User: An arginine stands out among the small, oily side chains on a helical face of my target, a stress responsive A/B barrel domain from Bacteroidia.

The target sequence is: MIKHLVLFKLKAFATEAAKTAKLNEIKKSLEALPATIKVIKSLEVGINVNPDEDYDIALSVEVETMDDLEIYAKHPDHVACGAILRAVMQSRACVDYLI

The starting nanobody is: QVQLVETGGGLVQAGGSLRLSCAASGNFLRIEMMGWYRQAPGKQRELVAAITSEGVIIYADSVQGRFTISRDNAKNAVYLQMNSLTPEDTAVYFCNAAVPSEEKRYGFEDYWGQGTQVTVSS

How do they meet?

Model: Numbering sequentially along each chain, that arginine is the target's R86, paired with binder D110. The nanobody's CDRs and framework cover the neighbouring target residues P76, V79, A80, A83 and I84. All structures and outcomes here are predictions, with no measured affinities behind them. Each variant is built on the reference, the best design so far.

User: Binder A98, in CDR3, only grazes target R86. Would one expect A98M to bind less well?

Model: No, comparable binding is expected, so the reference stays. Methionine reaches target V79 and R86, but binder M33 loses target A80, perhaps cancelling the gain.

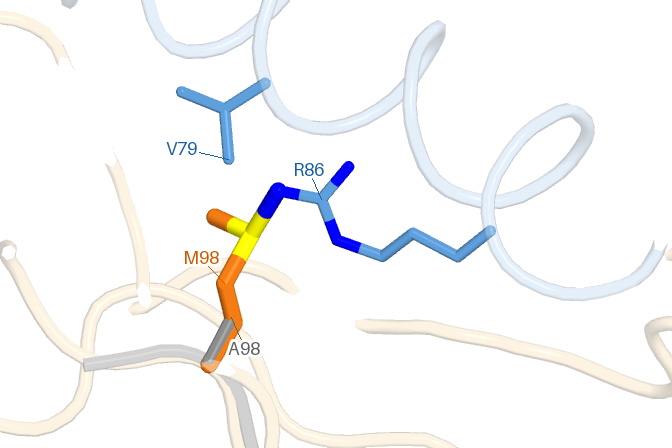
A98M beside target V79 and R86, with the old side chain gray, the new one orange and target residues blue. Each close-up shows one of several predicted models, with close polar atoms joined by dashes; the text follows the consensus of the predictions, so the two can differ.

User: M33, in CDR1, rests on target V79, A80 and A83. What does M33G do to affinity?

Model: It leaves predicted affinity about level and is not kept. Glycine hardly reaches V79, while binder R105 and Y106 gain polar contacts with target D67 and D96, which may compensate.

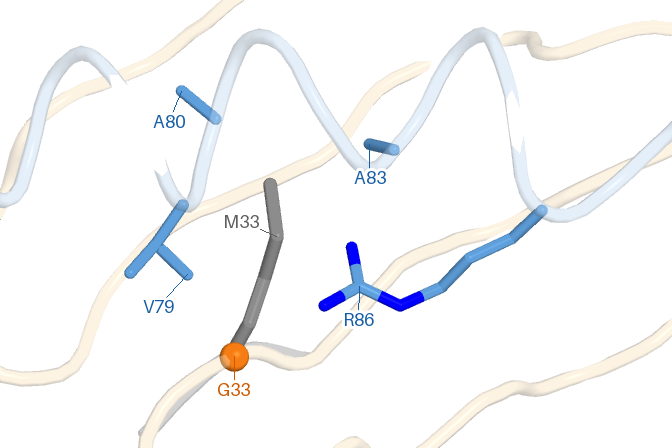
M33G beside target V79, A80, A83 and R86.

User: In CDR3, F108 lies against target V79, and D110 forms its salt bridge with R86. Tell me if F108Y+D110L compromises binding.

Model: No, predicted binding is intact, though no better, so neither is kept. Tyrosine still meets V79, and leucine lies against R86, suggesting the salt bridge is dispensable here.

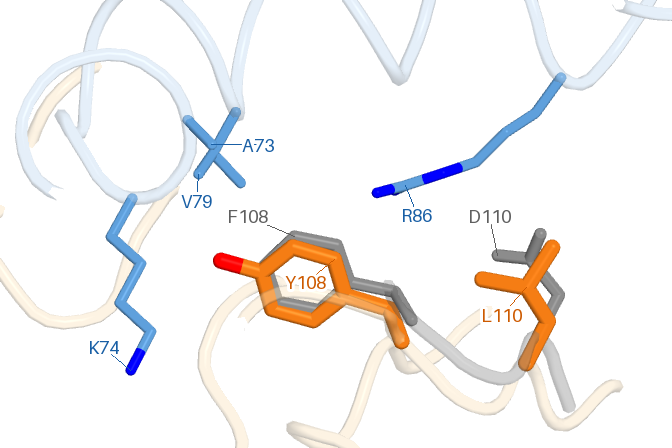
F108Y+D110L with target A73, K74, V79 and R86.

User: T52, in CDR2, touches target P76, and R105, in CDR3, pairs with target E70. Explain what T52S+R105F does to binding.

Model: It impairs predicted binding and is dropped. No reliable pose emerges, so contacts cannot say whether the lost methyl group or the lost charge matters.

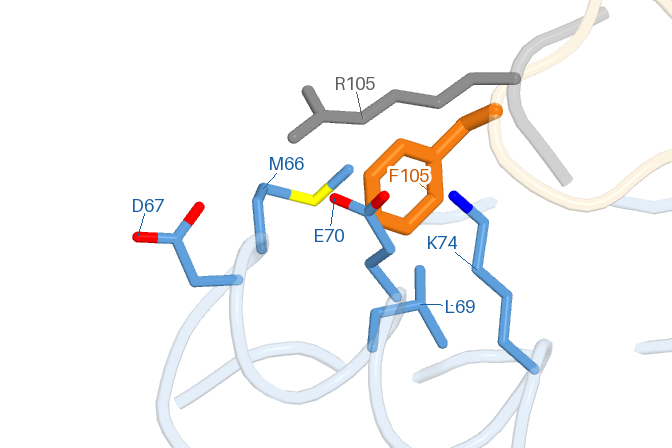
R105F laid onto the earlier pose, near target M66, D67, L69, E70 and K74.

User: M33 covers target V79, A80 and A83, and V56, in CDR2, touches P76. Does M33Q+V56I compromise binding?

Model: No, it is predicted to match the reference, which stays. Glutamine only skims target V79, A83 and R86, while isoleucine keeps P76. Binder E54 and I58 lose contacts too, so the contacts don't explain the tie.

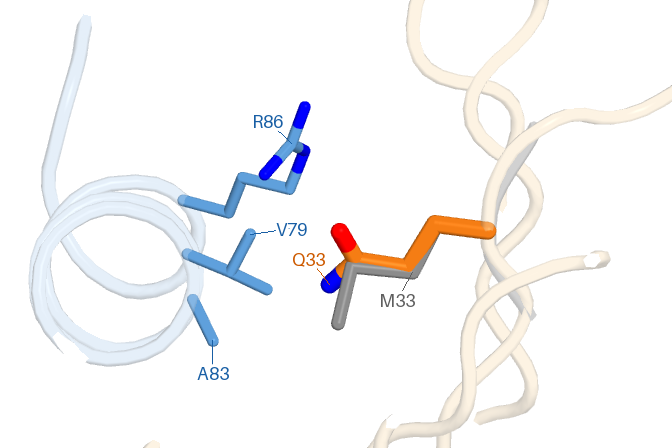
M33Q near target V79, A83 and R86, with the old binder laid onto the new pose.

User: V56 sits on target P76, and F108 on V79. Is V56T+F108L predicted to bind less well than the reference?

Model: No, better binding is predicted, and this becomes the reference. Threonine adds target D77, leucine shifts to R86, and binder Y106 gains target K74. A hydroxyl may suit the acidic D77, and leucine may fit along the arginine's stem, but their contributions can't be separated.

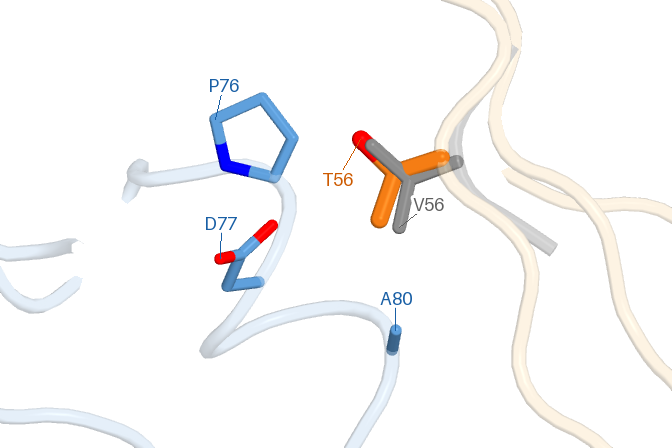
V56T beside target P76, D77 and A80.

User: I58, in CDR2, touches target A80 and I84, while E102, in CDR3, has no lasting contact. How does I58K+E102R affect affinity?

Model: It raises predicted affinity, and both changes join the reference. Lysine keeps A80 and I84 and hydrogen-bonds to target S29, plausibly because its greasy stem ends in a polar tip. Binder R102 makes no consistent contact, though its charge could contribute.

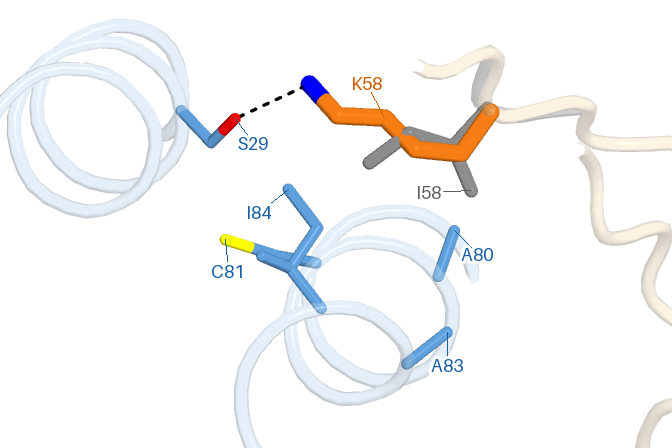
I58K with target S29, A80, C81, A83 and I84.

User: T52 now touches target V79, and R105 has no stable partner. Tell me whether T52Y+R105K weakens predicted binding.

Model: Yes, predicted binding is severely compromised, and the pair is discarded. There is no trustworthy pose. Crowding by tyrosine seems likelier than harm from the conservative lysine, but this variant can't distinguish them.

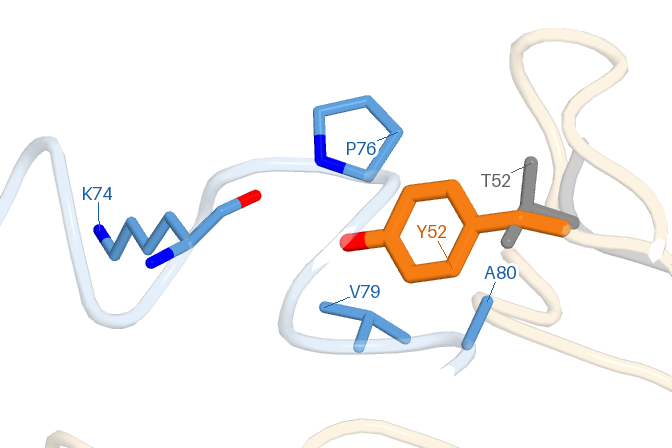
T52Y laid onto the earlier pose, near target K74, P76, V79 and A80.

User: In CDR2, E54 touches target P76, and T56 touches P76 and D77. Explain what E54L+T56I does.

Model: It impairs modelled binding, so the reference stands. Both keep P76, but D77 is lost, as are binder K58's contact with target A80 and the salt bridges from binder E46 and D61 to target K22 and K28. The oilier loop may seat the nanobody differently.

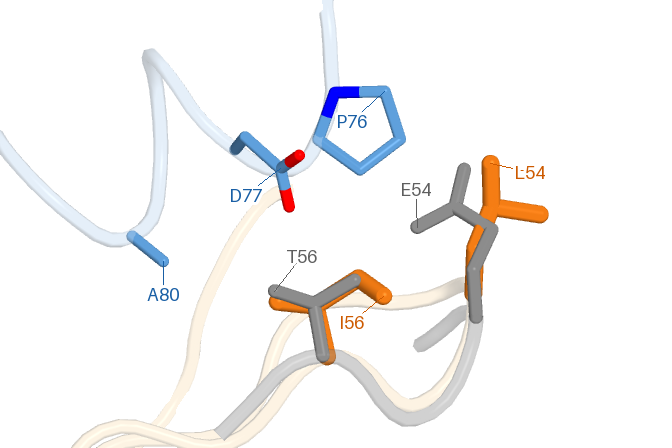
E54L+T56I beside target P76, D77 and A80.

User: M33 still lies over target V79, A80 and A83. Does M33L compromise binding?

Model: No, it's a large predicted improvement and the new reference. Leucine keeps V79 and A83. Elsewhere, binder R45 gains target A87, T52 gains P76, and L108's backbone hydrogen-bonds to R86. Since glycine and glutamine brought no gain earlier, a compact, branched hydrophobe probably helps the surrounding interface settle.

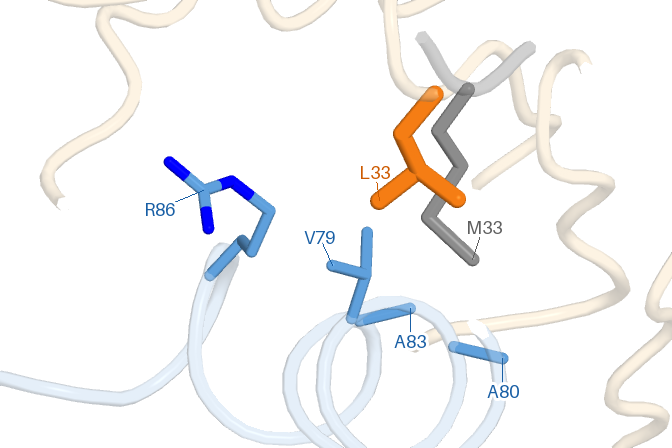
M33L with target V79, A80, A83 and R86.

User: E54 rests on target P76. Should E54L alone be expected to bind less well?

Model: No, similar binding is expected, and glutamate stays. Leucine just brushes P76, so this position seems tolerant. That points to T56I in the earlier pair, although the reference has since changed.

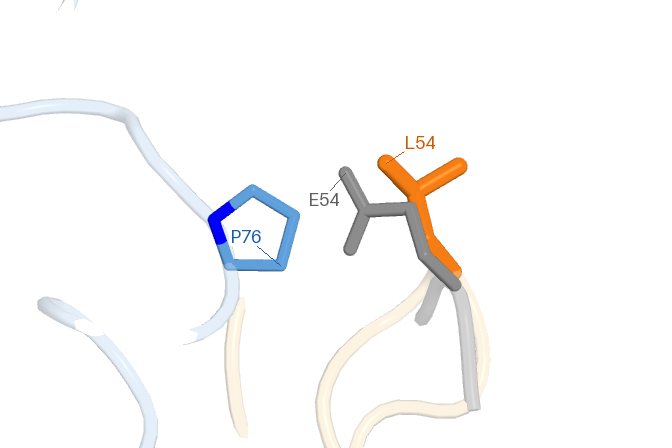
E54L beside target P76.

User: T52 now nestles against target P76, V79 and A80. What does T52Y alone do to affinity?

Model: It sharply reduces predicted affinity and is rejected. Again no dependable pose appears, and this time tyrosine is the only change. Its ring is probably too big for a spot so close to the target helix.

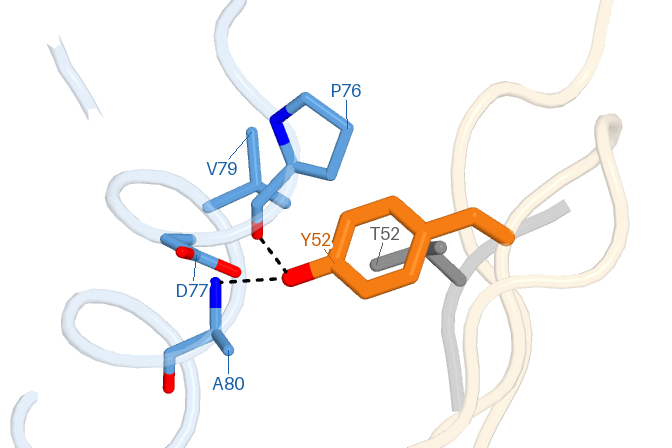
T52Y with target P76, D77, V79 and A80.

User: L108 lies along target R86 and bonds to it through its backbone, and D110 supplies the salt bridge. Tell me if L108W+D110E compromises binding.

Model: Yes, heavily in the prediction, so neither is kept. Glutamate preserves the salt bridge, but tryptophan sits on target V79 instead of R86. Binder L33 and T52 lose target A83 and A80, and binder D61 nears the like-charged target E25. The bulky ring is the likelier cause, though it isn't isolated.

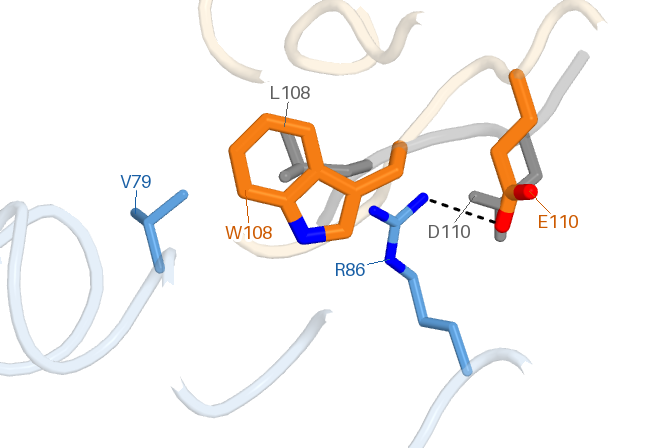
L108W+D110E beside target V79 and R86.

User: T52 meets target P76, V79 and A80, and Y106, in CDR3, covers E70 and A73. Explain the effect of T52I+Y106V.

Model: Predicted binding is impaired, and the reference holds. Isoleucine loses P76, and valine trades E70 for target K74. Binder L33 and R45 also lose their contacts, suggesting that one change or both disturb the wider fit.

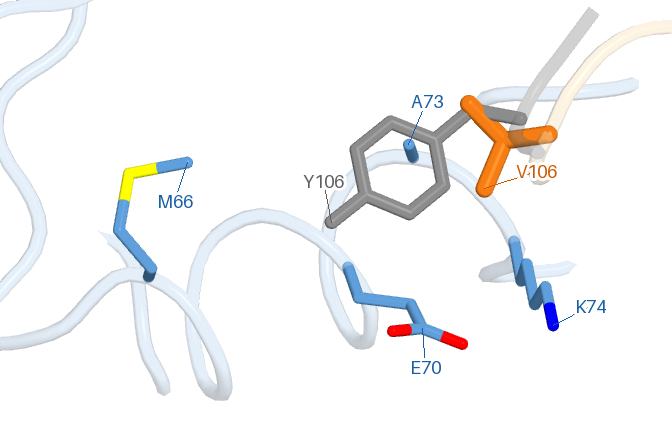
Y106V with target M66, E70, A73 and K74.

User: T52 has those same partners, and T56 touches target P76 and D77. Does T52V+T56L compromise binding?

Model: Yes, it is predicted to, and it is set aside. Local contacts persist, and leucine adds target A80, but binder L33 loses target A83, and E46's salt bridge and L108's backbone bond disappear. Losing the hydroxyls or adding bulk may shift the nanobody.

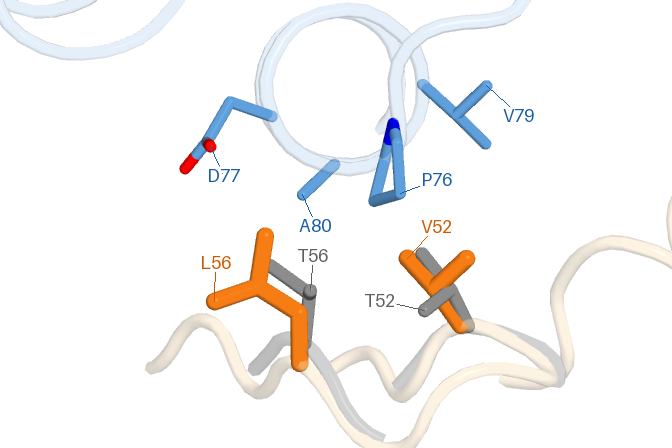
T52V+T56L with target P76, D77, V79 and A80.

User: L108 holds target R86 by side chain and backbone. Is L108P expected to bind less well than the reference?

Model: Yes, it is predicted to bind much less well, so leucine stays. Proline scarcely touches R86, the hydrogen bond goes, and binder T52 and Y106 lose target P76 and E70. Its rigid ring, with no backbone NH, probably reshapes the loop.

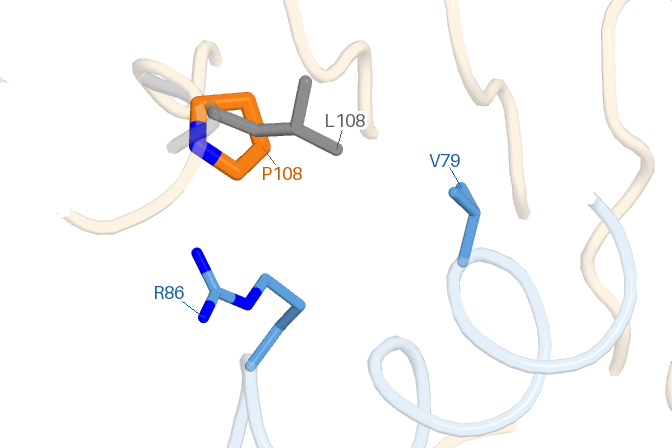
L108P beside target V79 and R86.

User: T52 sits on target P76, V79 and A80, and T56 on P76 and D77. What does T52S+T56I do to affinity?

Model: It greatly reduces computed affinity and is not adopted. Serine retains only a glancing touch on P76, and isoleucine swaps D77 for A80. Serine keeps a hydroxyl, so threonine's methyl may matter at 52, though T56I could share the blame.

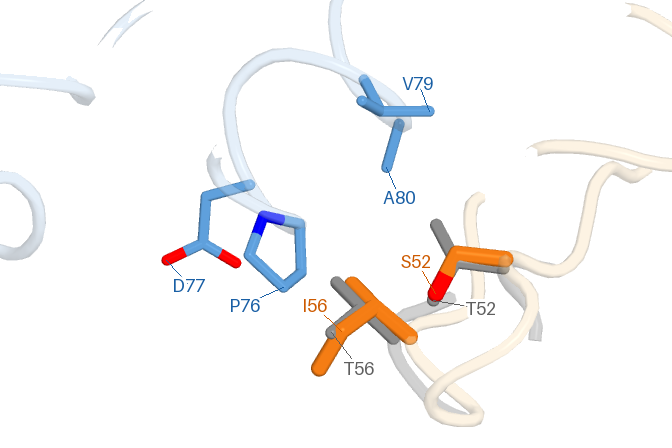
T52S+T56I with target P76, D77, V79 and A80.

User: K58 bonds to target S29 and lies across A80 and I84, while L108 holds R86. Tell me if K58I+L108Q compromises binding.

Model: Yes, predicted binding falls steeply, and the reference is unchanged. Isoleucine keeps only I84. Glutamine hydrogen-bonds to R86 without leucine's snug fit. Binder Y37 and Y106 find new contacts, but R45 and E46 lose theirs, so the added polar bonds apparently don't repay the losses.

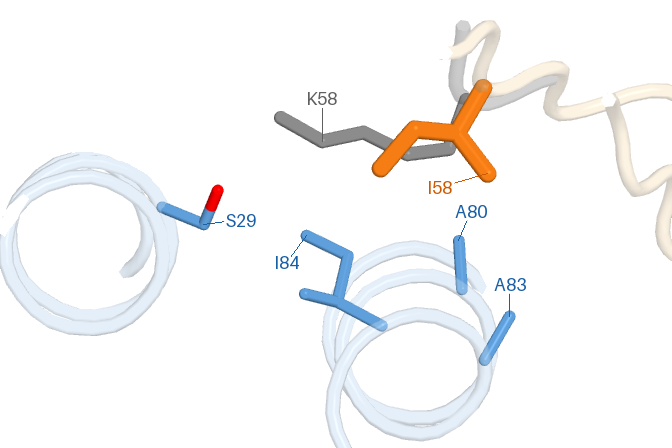
K58I with target S29, A80, A83 and I84.

User: Binder N96, at the base of CDR3, only skims target R86. Explain what N96I does to binding.

Model: It impairs predicted binding, so asparagine stays. Isoleucine touches R86 just as lightly, but binder L33 loses target A83, and L108 loses its backbone bond. The effect is probably indirect, through support of the loop.

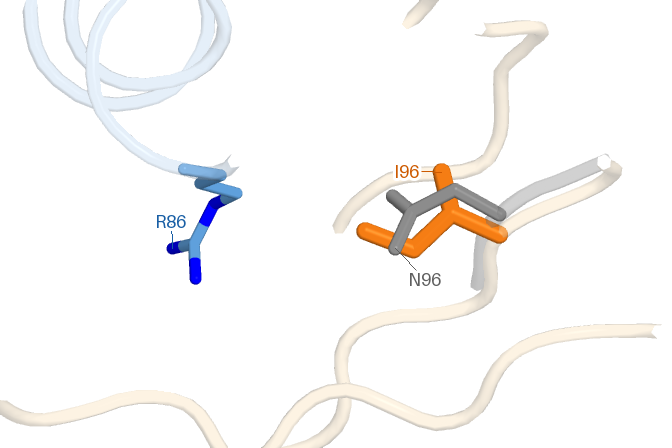
N96I beside target R86.

User: Which design is best overall?

Model: The one carrying M33L+V56T+I58K+E102R+F108L. It is predicted to bind far better than the start, with a confidently modelled interface.

Its sequence is: QVQLVETGGGLVQAGGSLRLSCAASGNFLRIELMGWYRQAPGKQRELVAAITSEGTIKYADSVQGRFTISRDNAKNAVYLQMNSLTPEDTAVYFCNAAVPSREKRYGLEDYWGQGTQVTVSS

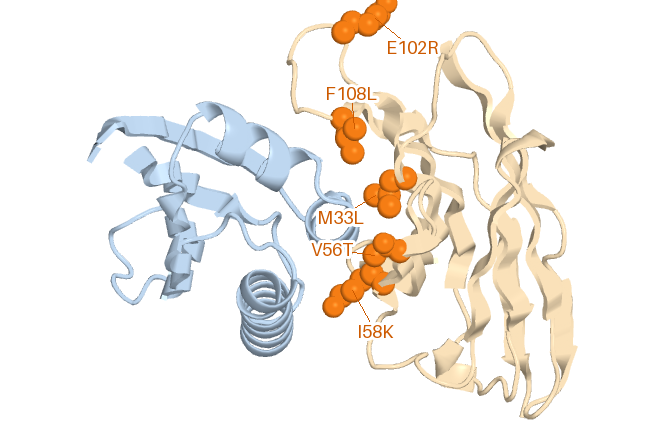
The final complex, with the target pale blue, the binder pale orange and the changed side chains as orange spheres.

User: What does this target want from a binder?

Model: The predictions favor compact side chains against its helical face. Leucine at binder 33, over target V79 and A83, is the clearest single gain. Threonine suits 52, against P76, V79 and A80, and 56, beside P76 and D77. Lysine at 58 spans I84 to S29, and leucine at 108 holds R86. The evidence for 56 and 58 comes only from paired changes.

Around these, binder Y106 covers target E70 and A73, and framework residues Y37, Q44, R45, E46 and L47 contact target K11 to F13, K22, A83, I84 and A87. Positions 54, 98 and 110 appear more forgiving.

The predictions disfavor tyrosine at 52, proline at 108 and isoleucine at 96. With less certainty, they also disfavor other replacements at 52, larger hydrophobes in place of T56, and tryptophan or glutamine at 108. An extra local contact is worth little if the rest of the interface loosens.